Student: The target is the ribosomal protein S18 acetylase RimI from Nocardioides, and the binder is a 63-residue minibinder.

Target sequence: MAVEVRRVRAEDWQRVRAMRLEALQDEVASIAFVESHARALVEPDSFWQERTTGASAGDRIAQFVAIDGDDWVASAVGVREQAGAVDWSGRPVKQDQVHVVGVWVRPDRRGAGLLGRLVDEIAVWAAGQGIERLRLLVHEDNARARAAYGKLGFVATGVVVVLEAGNELEMRRP

Starting design: RNVEGMNAEELIRFIRRVYRESDAKTYYDFLSESVEPYLKELSPSSRDSVRFTIKIISFMNPN

How does the binder sit?

Tutor: All structures and binding outcomes here are computed, not measured. In the binder's first helix, Arg16 reaches the target's Trp88, Ser89 and Glu164. Its second helix lies by the target's Arg39, Glu43 and Phe47. Its third lays Phe52, Ile56 and Phe59 across a hydrophobic patch formed by the target's Ile61, Val77, Val79 and Trp88, and a short tail follows.

Student: What's the predicted binding outcome of Arg20Ala in the binder?

Tutor: No meaningful shift. The binder's Arg20 rests against the target's Ala32 and Glu164, while alanine only grazes Ala32. The long, charged side chain seems dispensable.

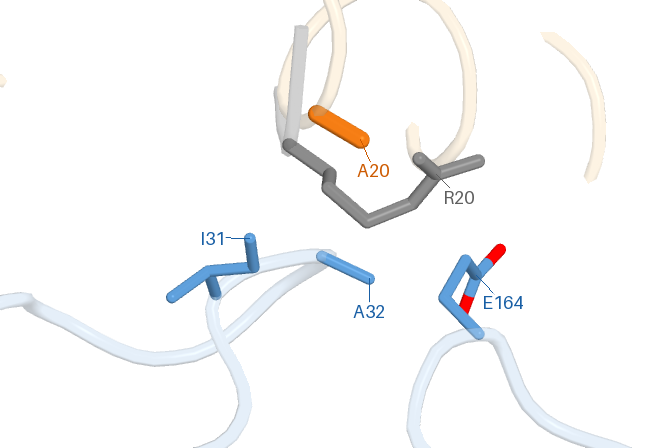
Arg20Ala near the target's Ala32 and Glu164, with the old side chain gray, the new one orange and target residues blue. The close-ups each come from a single predicted structure, whose polar contacts are dashed; the text follows the consensus of the predictions, so the two can differ.

Student: What happens to predicted binding if we go with Lys55Arg?

Tutor: It's roughly unchanged. Lysine, in the third helix, leans on the target's Ile61. Arginine keeps the charge but finds no lasting partner, so that contact probably matters little.

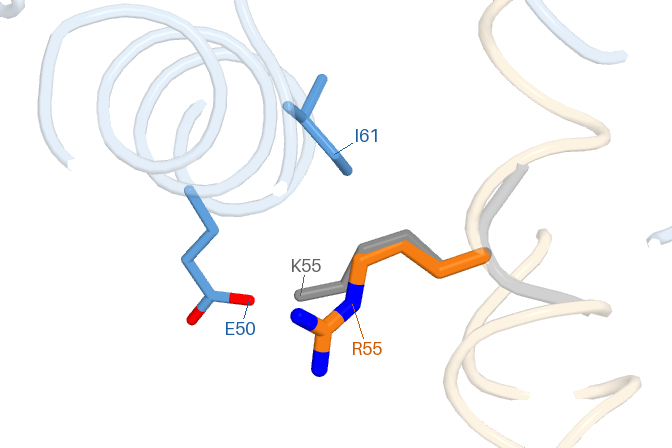
Lys55Arg with the target's Glu50 and Ile61.

Student: Is predicted binding worse or better with Ile12Val/Arg16Ser/Tyr28Phe?

Tutor: Worse, and the binder can't be placed reliably. Serine is too short to copy Arg16's salt bridge to the target's Glu164. Phenylalanine lacks the hydroxyl that lets Tyr28 hydrogen-bond to the target's Glu50, and valine trims Ile12, which only skims the target's Trp88 loop. This variant can't separate their effects.

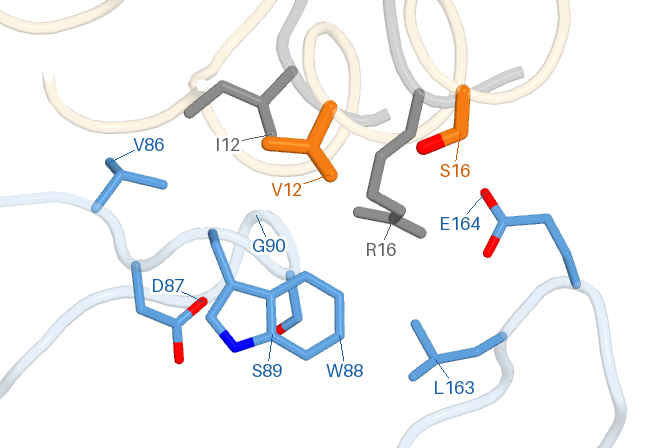
Ile12Val and Arg16Ser laid onto the earlier pose, near the target's Trp88, Ser89 and Glu164.

Student: What's the expected outcome of Tyr27Leu?

Tutor: No real shift. Both residues touch the target's Phe47 and make a backbone hydrogen bond to its Glu43, so this second-helix position apparently needs no aromatic ring.

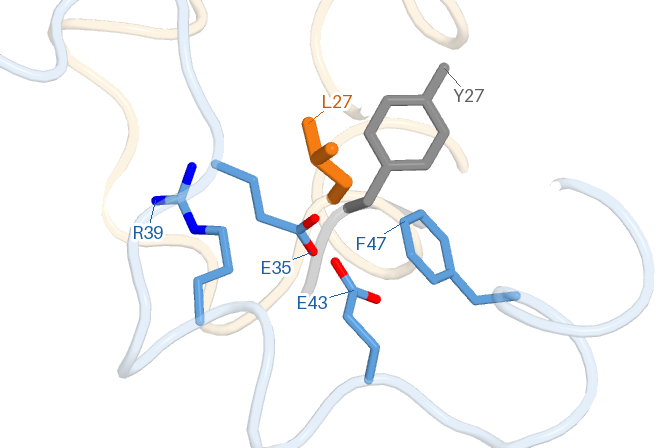
Tyr27Leu with the target's Glu43 and Phe47.

Student: What happens in the prediction with Arg20Gly/Ser22Thr/Phe59Lys?

Tutor: Binding gets weaker, with no trustworthy pose. The binder's Phe59 nestles among the target's Arg51, Ala55, Ile61 and Val77, where lysine would put a charge in mostly greasy surroundings. That is a plausible cause, but glycine may also loosen the first helix, and threonine may disturb the loop where Ser22's backbone bonds to the target's Arg39.

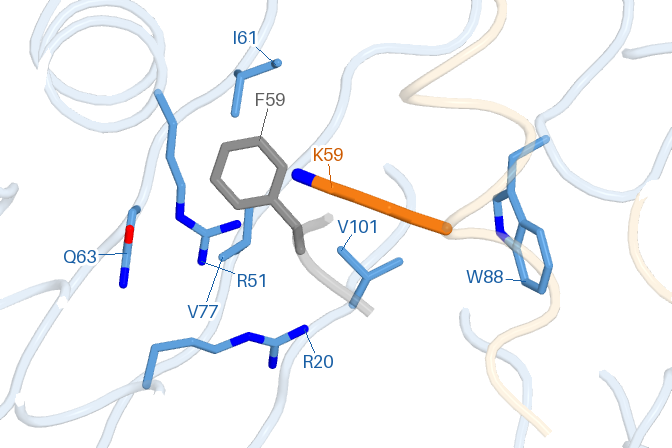
Phe59Lys laid onto the earlier pose, among the target's Arg51, Ile61 and Val77.

Student: Is modelled binding worse or better with Arg16Asn?

Tutor: Worse, and the pose becomes uncertain. Arg16 lies along the target's Trp88 and Ser89, hydrogen-bonds to their backbone and pairs with its Glu164. Short, neutral asparagine is unlikely to do all that. Losing this arginine could also explain the earlier variant containing Arg16Ser.

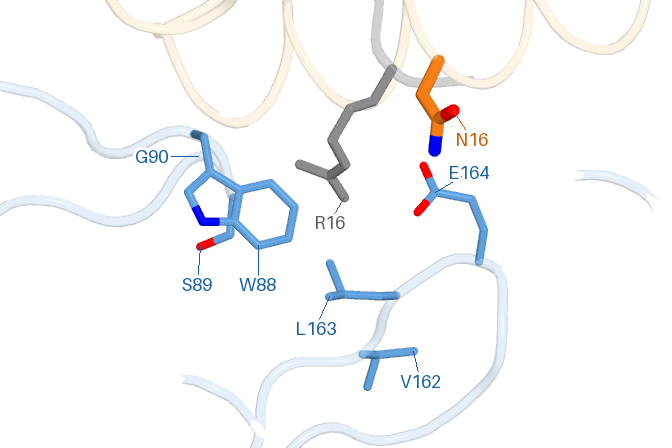
Arg16Asn laid onto the earlier pose, by the target's Trp88, Ser89 and Glu164.

Student: What's the predicted outcome of Arg13Leu?

Tutor: Little difference. This first-helix arginine just brushes the target's Ser89 and Gly90, and leucine brushes Ser89, so there seems little to lose. The binder's Tyr19 gains a hydrogen bond to the target's Arg39, without evident benefit.

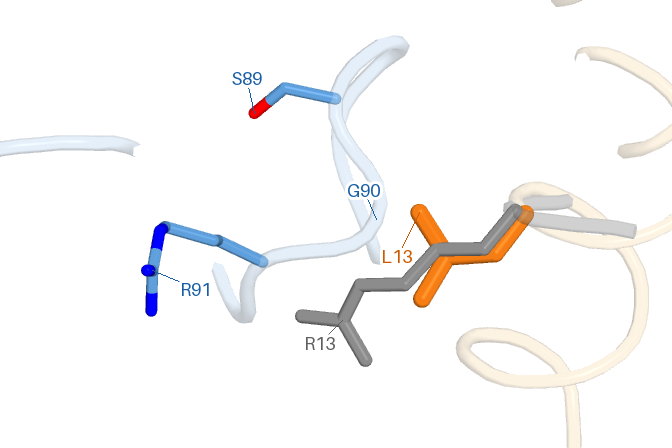
Arg13Leu beside the target's Ser89, Gly90 and Arg91.

Student: What happens to expected binding with Arg20Gln?

Tutor: Nothing really. Glutamine keeps only a faint touch on the target's Glu164. As with alanine, the binder seems to manage without a positive charge here.

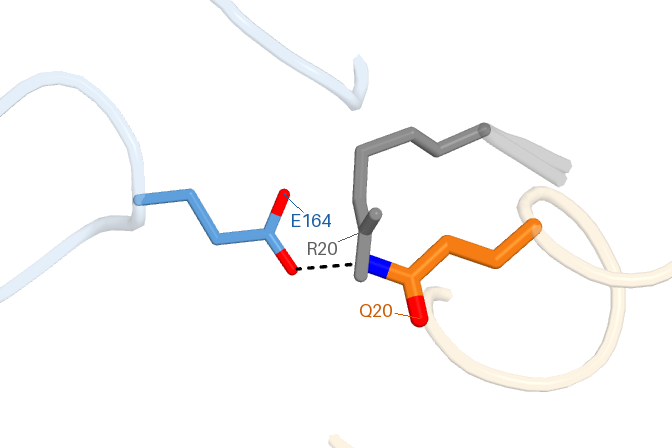
Arg20Gln near the target's Glu164, with the old binder laid onto the new pose.

Student: Is predicted binding worse or better with Tyr28Arg?

Tutor: Neither. Arginine gives up tyrosine's contacts with the target's Pro44, Phe47 and Glu50, while the binder's Ile12 settles against the target's Trp88. Either that compensates or the tyrosine contributes little. The starting design remains the best design so far.

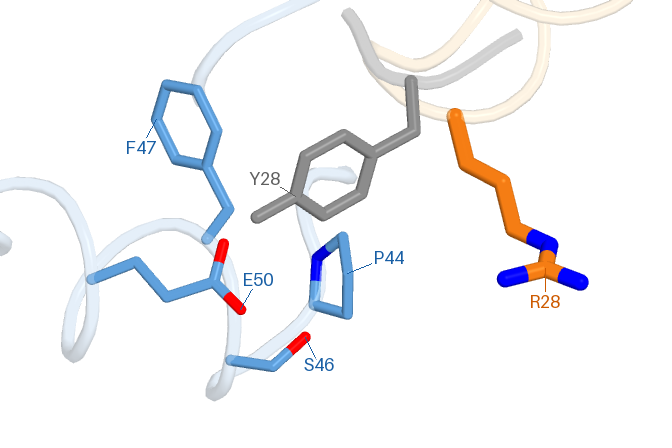
Tyr28Arg with the target's Pro44, Phe47 and Glu50.

Student: What's the computed outcome of Asn63Gln?

Tutor: An improvement, making this the best design so far. At the tail's tip, asparagine hydrogen-bonds to the target's Leu137 and Asn142, whereas the longer glutamine rests on its Leu163. The binder's Pro62 also gains contact with the target's Leu24 and Ser36. A better-seated tail may outweigh the lost hydrogen bonds.

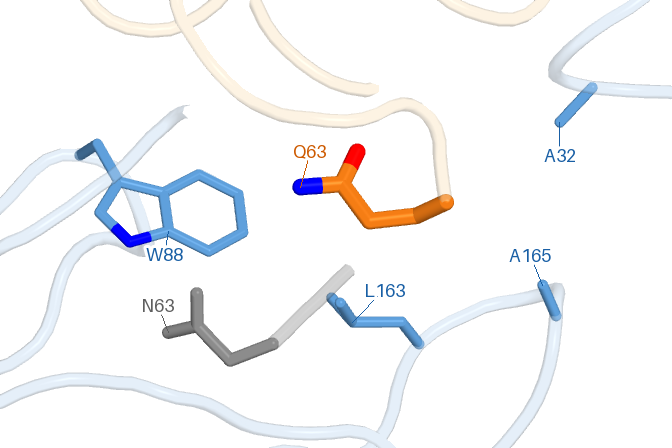
Asn63Gln near the target's Trp88, Leu163 and Ala165, with the old binder laid onto the new pose.

Student: What happens to predicted binding if we add Pro62Lys?

Tutor: It gets weaker. Proline fits against the target's Leu24, Ala32, Phe33 and Ser36. Lysine trades these for a salt bridge to the target's Glu168, and the binder's Gln63 loses its hold on Leu163. A snug, rigid ring appears to be worth more than the charge pair.

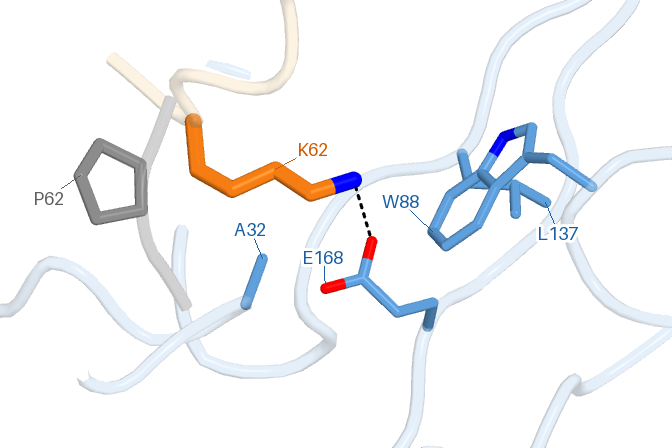
Pro62Lys near the target's Ala32 and Glu168, with the old binder laid onto the new pose.

Student: Is modelled binding worse or better with Asn61Tyr?

Tutor: Far worse, and no dependable pose emerges. The tail's Asn61 sits against the target's Gly102 and hydrogen-bonds to the backbone of its Val103. Such a close approach may leave no room for a large aromatic ring.

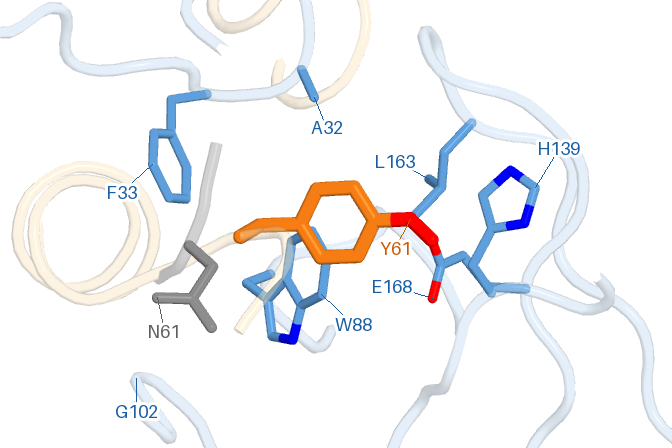
Asn61Tyr among the target's Phe33, Trp88, Gly102 and Leu163.

Student: What's the predicted outcome of Tyr27Asn?

Tutor: An improvement, so it joins Asn63Gln in the best design so far. Asparagine abandons tyrosine's contacts with the target's Glu43 and Phe47, and the pose shifts. The binder's Arg16 gains a hydrogen bond to the target's Trp88 backbone and contact with its Leu163. Any benefit probably comes from this repositioning, since the new side chain's own contacts don't explain it.

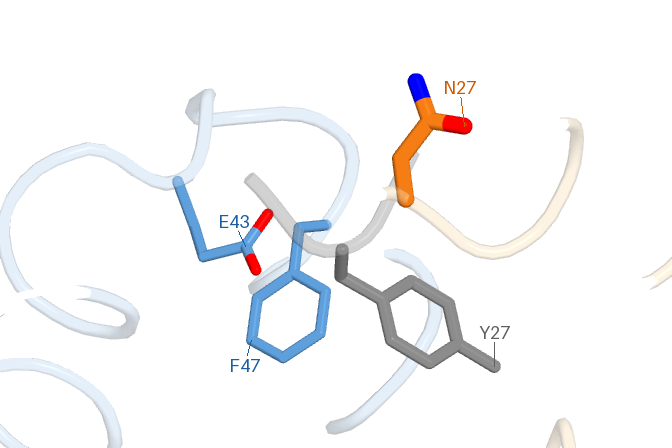
Tyr27Asn with the target's Glu43 and Phe47.

Student: What happens to expected binding with Ser58Glu?

Tutor: It weakens. Near the end of the third helix, Ser58 hydrogen-bonds to the target's Arg51 through both side chain and backbone. Glutamate forms a salt bridge with the target's Arg20 but loses those bonds, and the binder's Phe59 slips off the target's Ile61. The small serine probably allows a closer fit.

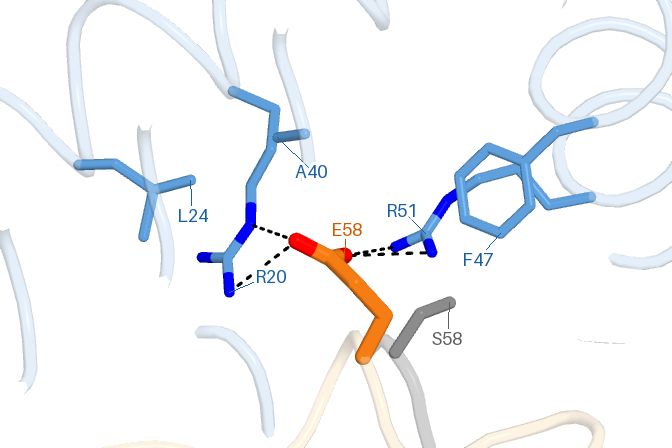
Ser58Glu among the target's Arg20, Phe47 and Arg51.

Student: Is predicted binding worse or better with Asn61Pro?

Tutor: Better, and it is carried forward. In the current pose, asparagine hydrogen-bonds to the target's Ser36; proline instead meets its Leu163. The binder shifts again, bringing its Pro62 against the target's Ala32 and its Gln63 against Trp88, though its Arg16 loses the contacts it just gained. Unlike tyrosine, proline is compact and restricts the backbone, which may hold the tail in a useful shape.

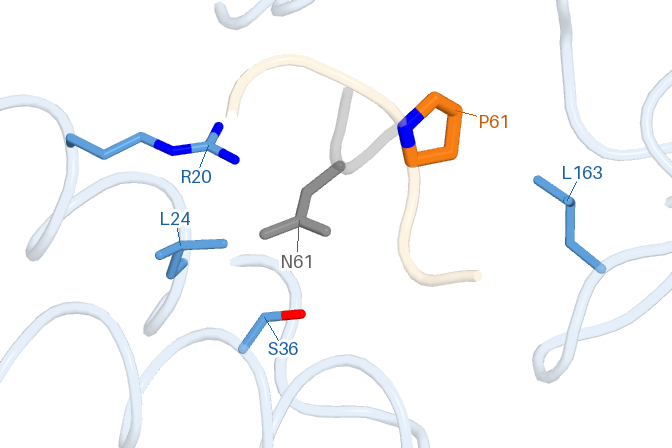
Asn61Pro with the target's Leu24, Ser36 and Leu163.

Student: What's the modelled outcome of Arg20Tyr/Ala24Leu/Asn27Tyr?

Tutor: An improvement, giving a new best design so far. The binder's Arg20 hardly reaches the target's Glu164, whereas Tyr20 lies against its Trp88. Leu24 fills out alanine's glancing contact, resting on the target's Arg39 and Glu43. The restored Tyr27, like the asparagine, has no consistent partner, and the binder's Arg16 regains its bond to the Trp88 backbone. Added nonpolar contact is a reasonable explanation, but no single mutation can take the credit.

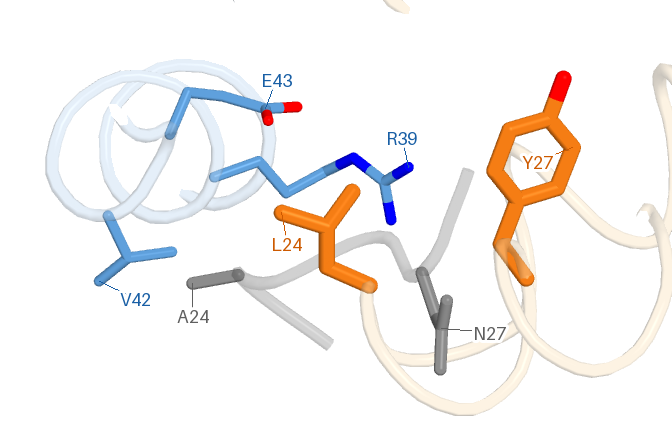
Ala24Leu and Asn27Tyr near the target's Arg39, Val42 and Glu43, with the old binder laid onto the new pose.

Student: What happens to predicted binding if we go with Phe52Tyr?

Tutor: It gets weaker. Phe52 lies over the target's Arg60, Ile61 and Val79. Tyrosine adds hydrogen bonds to the target's backbone at Arg60 and Arg80 but leaves Ile61, and the binder's Arg16 loses its salt bridge to Glu164. Accommodating the hydroxyl may pull the binder out of its better fit.

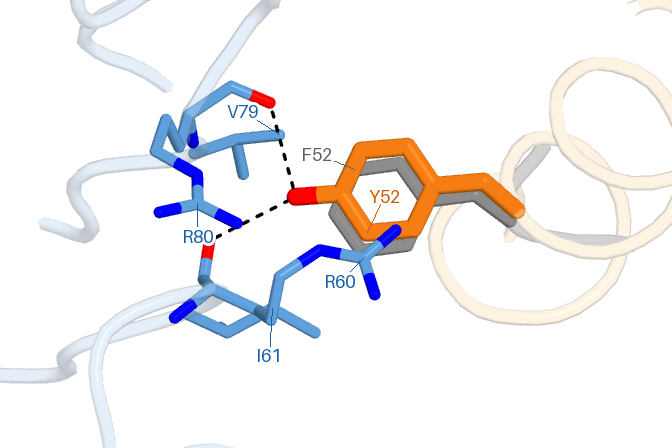
Phe52Tyr with the target's Arg60, Ile61, Val79 and Arg80.

Student: Is expected binding worse or better with Asp48Thr/Ser49Val/Ile57Met?

Tutor: Far worse, with no reliable placement. All three are in the third helix. Threonine can't keep Asp48's salt bridge to the target's Arg60, valine lacks a hydroxyl for bonding to the target's Val86 backbone as Ser49 does, and methionine replaces an isoleucine resting on its Trp88. Any or all could be responsible.

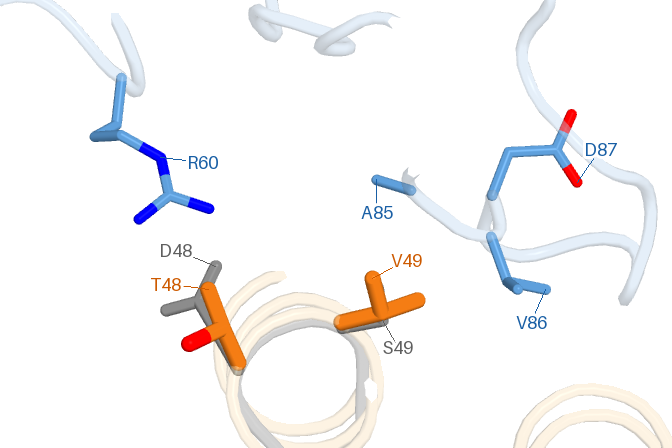
Asp48Thr and Ser49Val laid onto the earlier pose, near the target's Arg60 and Val86.

Student: Which design comes out best overall?

Tutor: The one carrying Arg20Tyr/Ala24Leu/Asn61Pro/Asn63Gln, with position 27 back at tyrosine. It is predicted to bind far better than the start, with a confidently modelled interface.

Final design: RNVEGMNAEELIRFIRRVYYESDLKTYYDFLSESVEPYLKELSPSSRDSVRFTIKIISFMPPQ

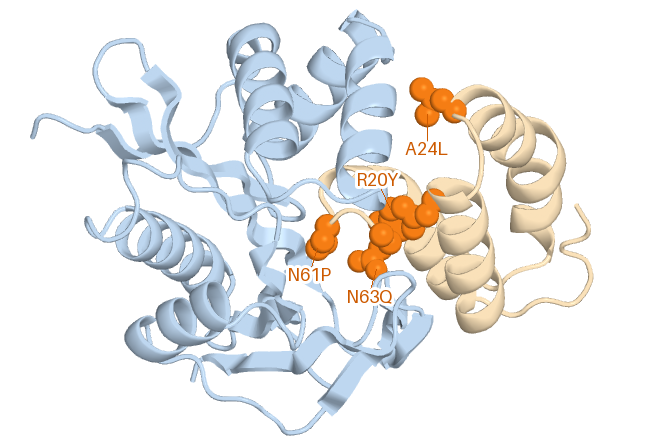
The whole final complex, with the target pale blue, the binder pale orange and side chains that differ from the start as orange spheres.

Student: So what does this target want from a binder?

Tutor: The predictions favor surrounding the target's Trp88 with nonpolar side chains, here the binder's Ile12, Tyr20, Ile56, Ile57 and Met60, and covering the neighboring strands with Phe52 and Phe59. They favor a long, positive arginine at binder position 16, reaching the target's Trp88 loop and Glu164, and a small serine at 58, bonding to the target's Arg51. In the tail, they favor prolines at 61 and 62 and glutamine at 63, seated between the target's Ala32 and Leu163.

The binder's Leu24, Asp48 and Ser49 look worth keeping, though, like Tyr20, Ile57 and Phe59, they change only in combinations. Its positions 13, 27, 28 and 55 seem more tolerant. The predictions argue against shortening Arg16, putting a bulky ring at 61, or trading a close fit for a new polar bond, as lysine at 62, glutamate at 58 and tyrosine at 52 each do.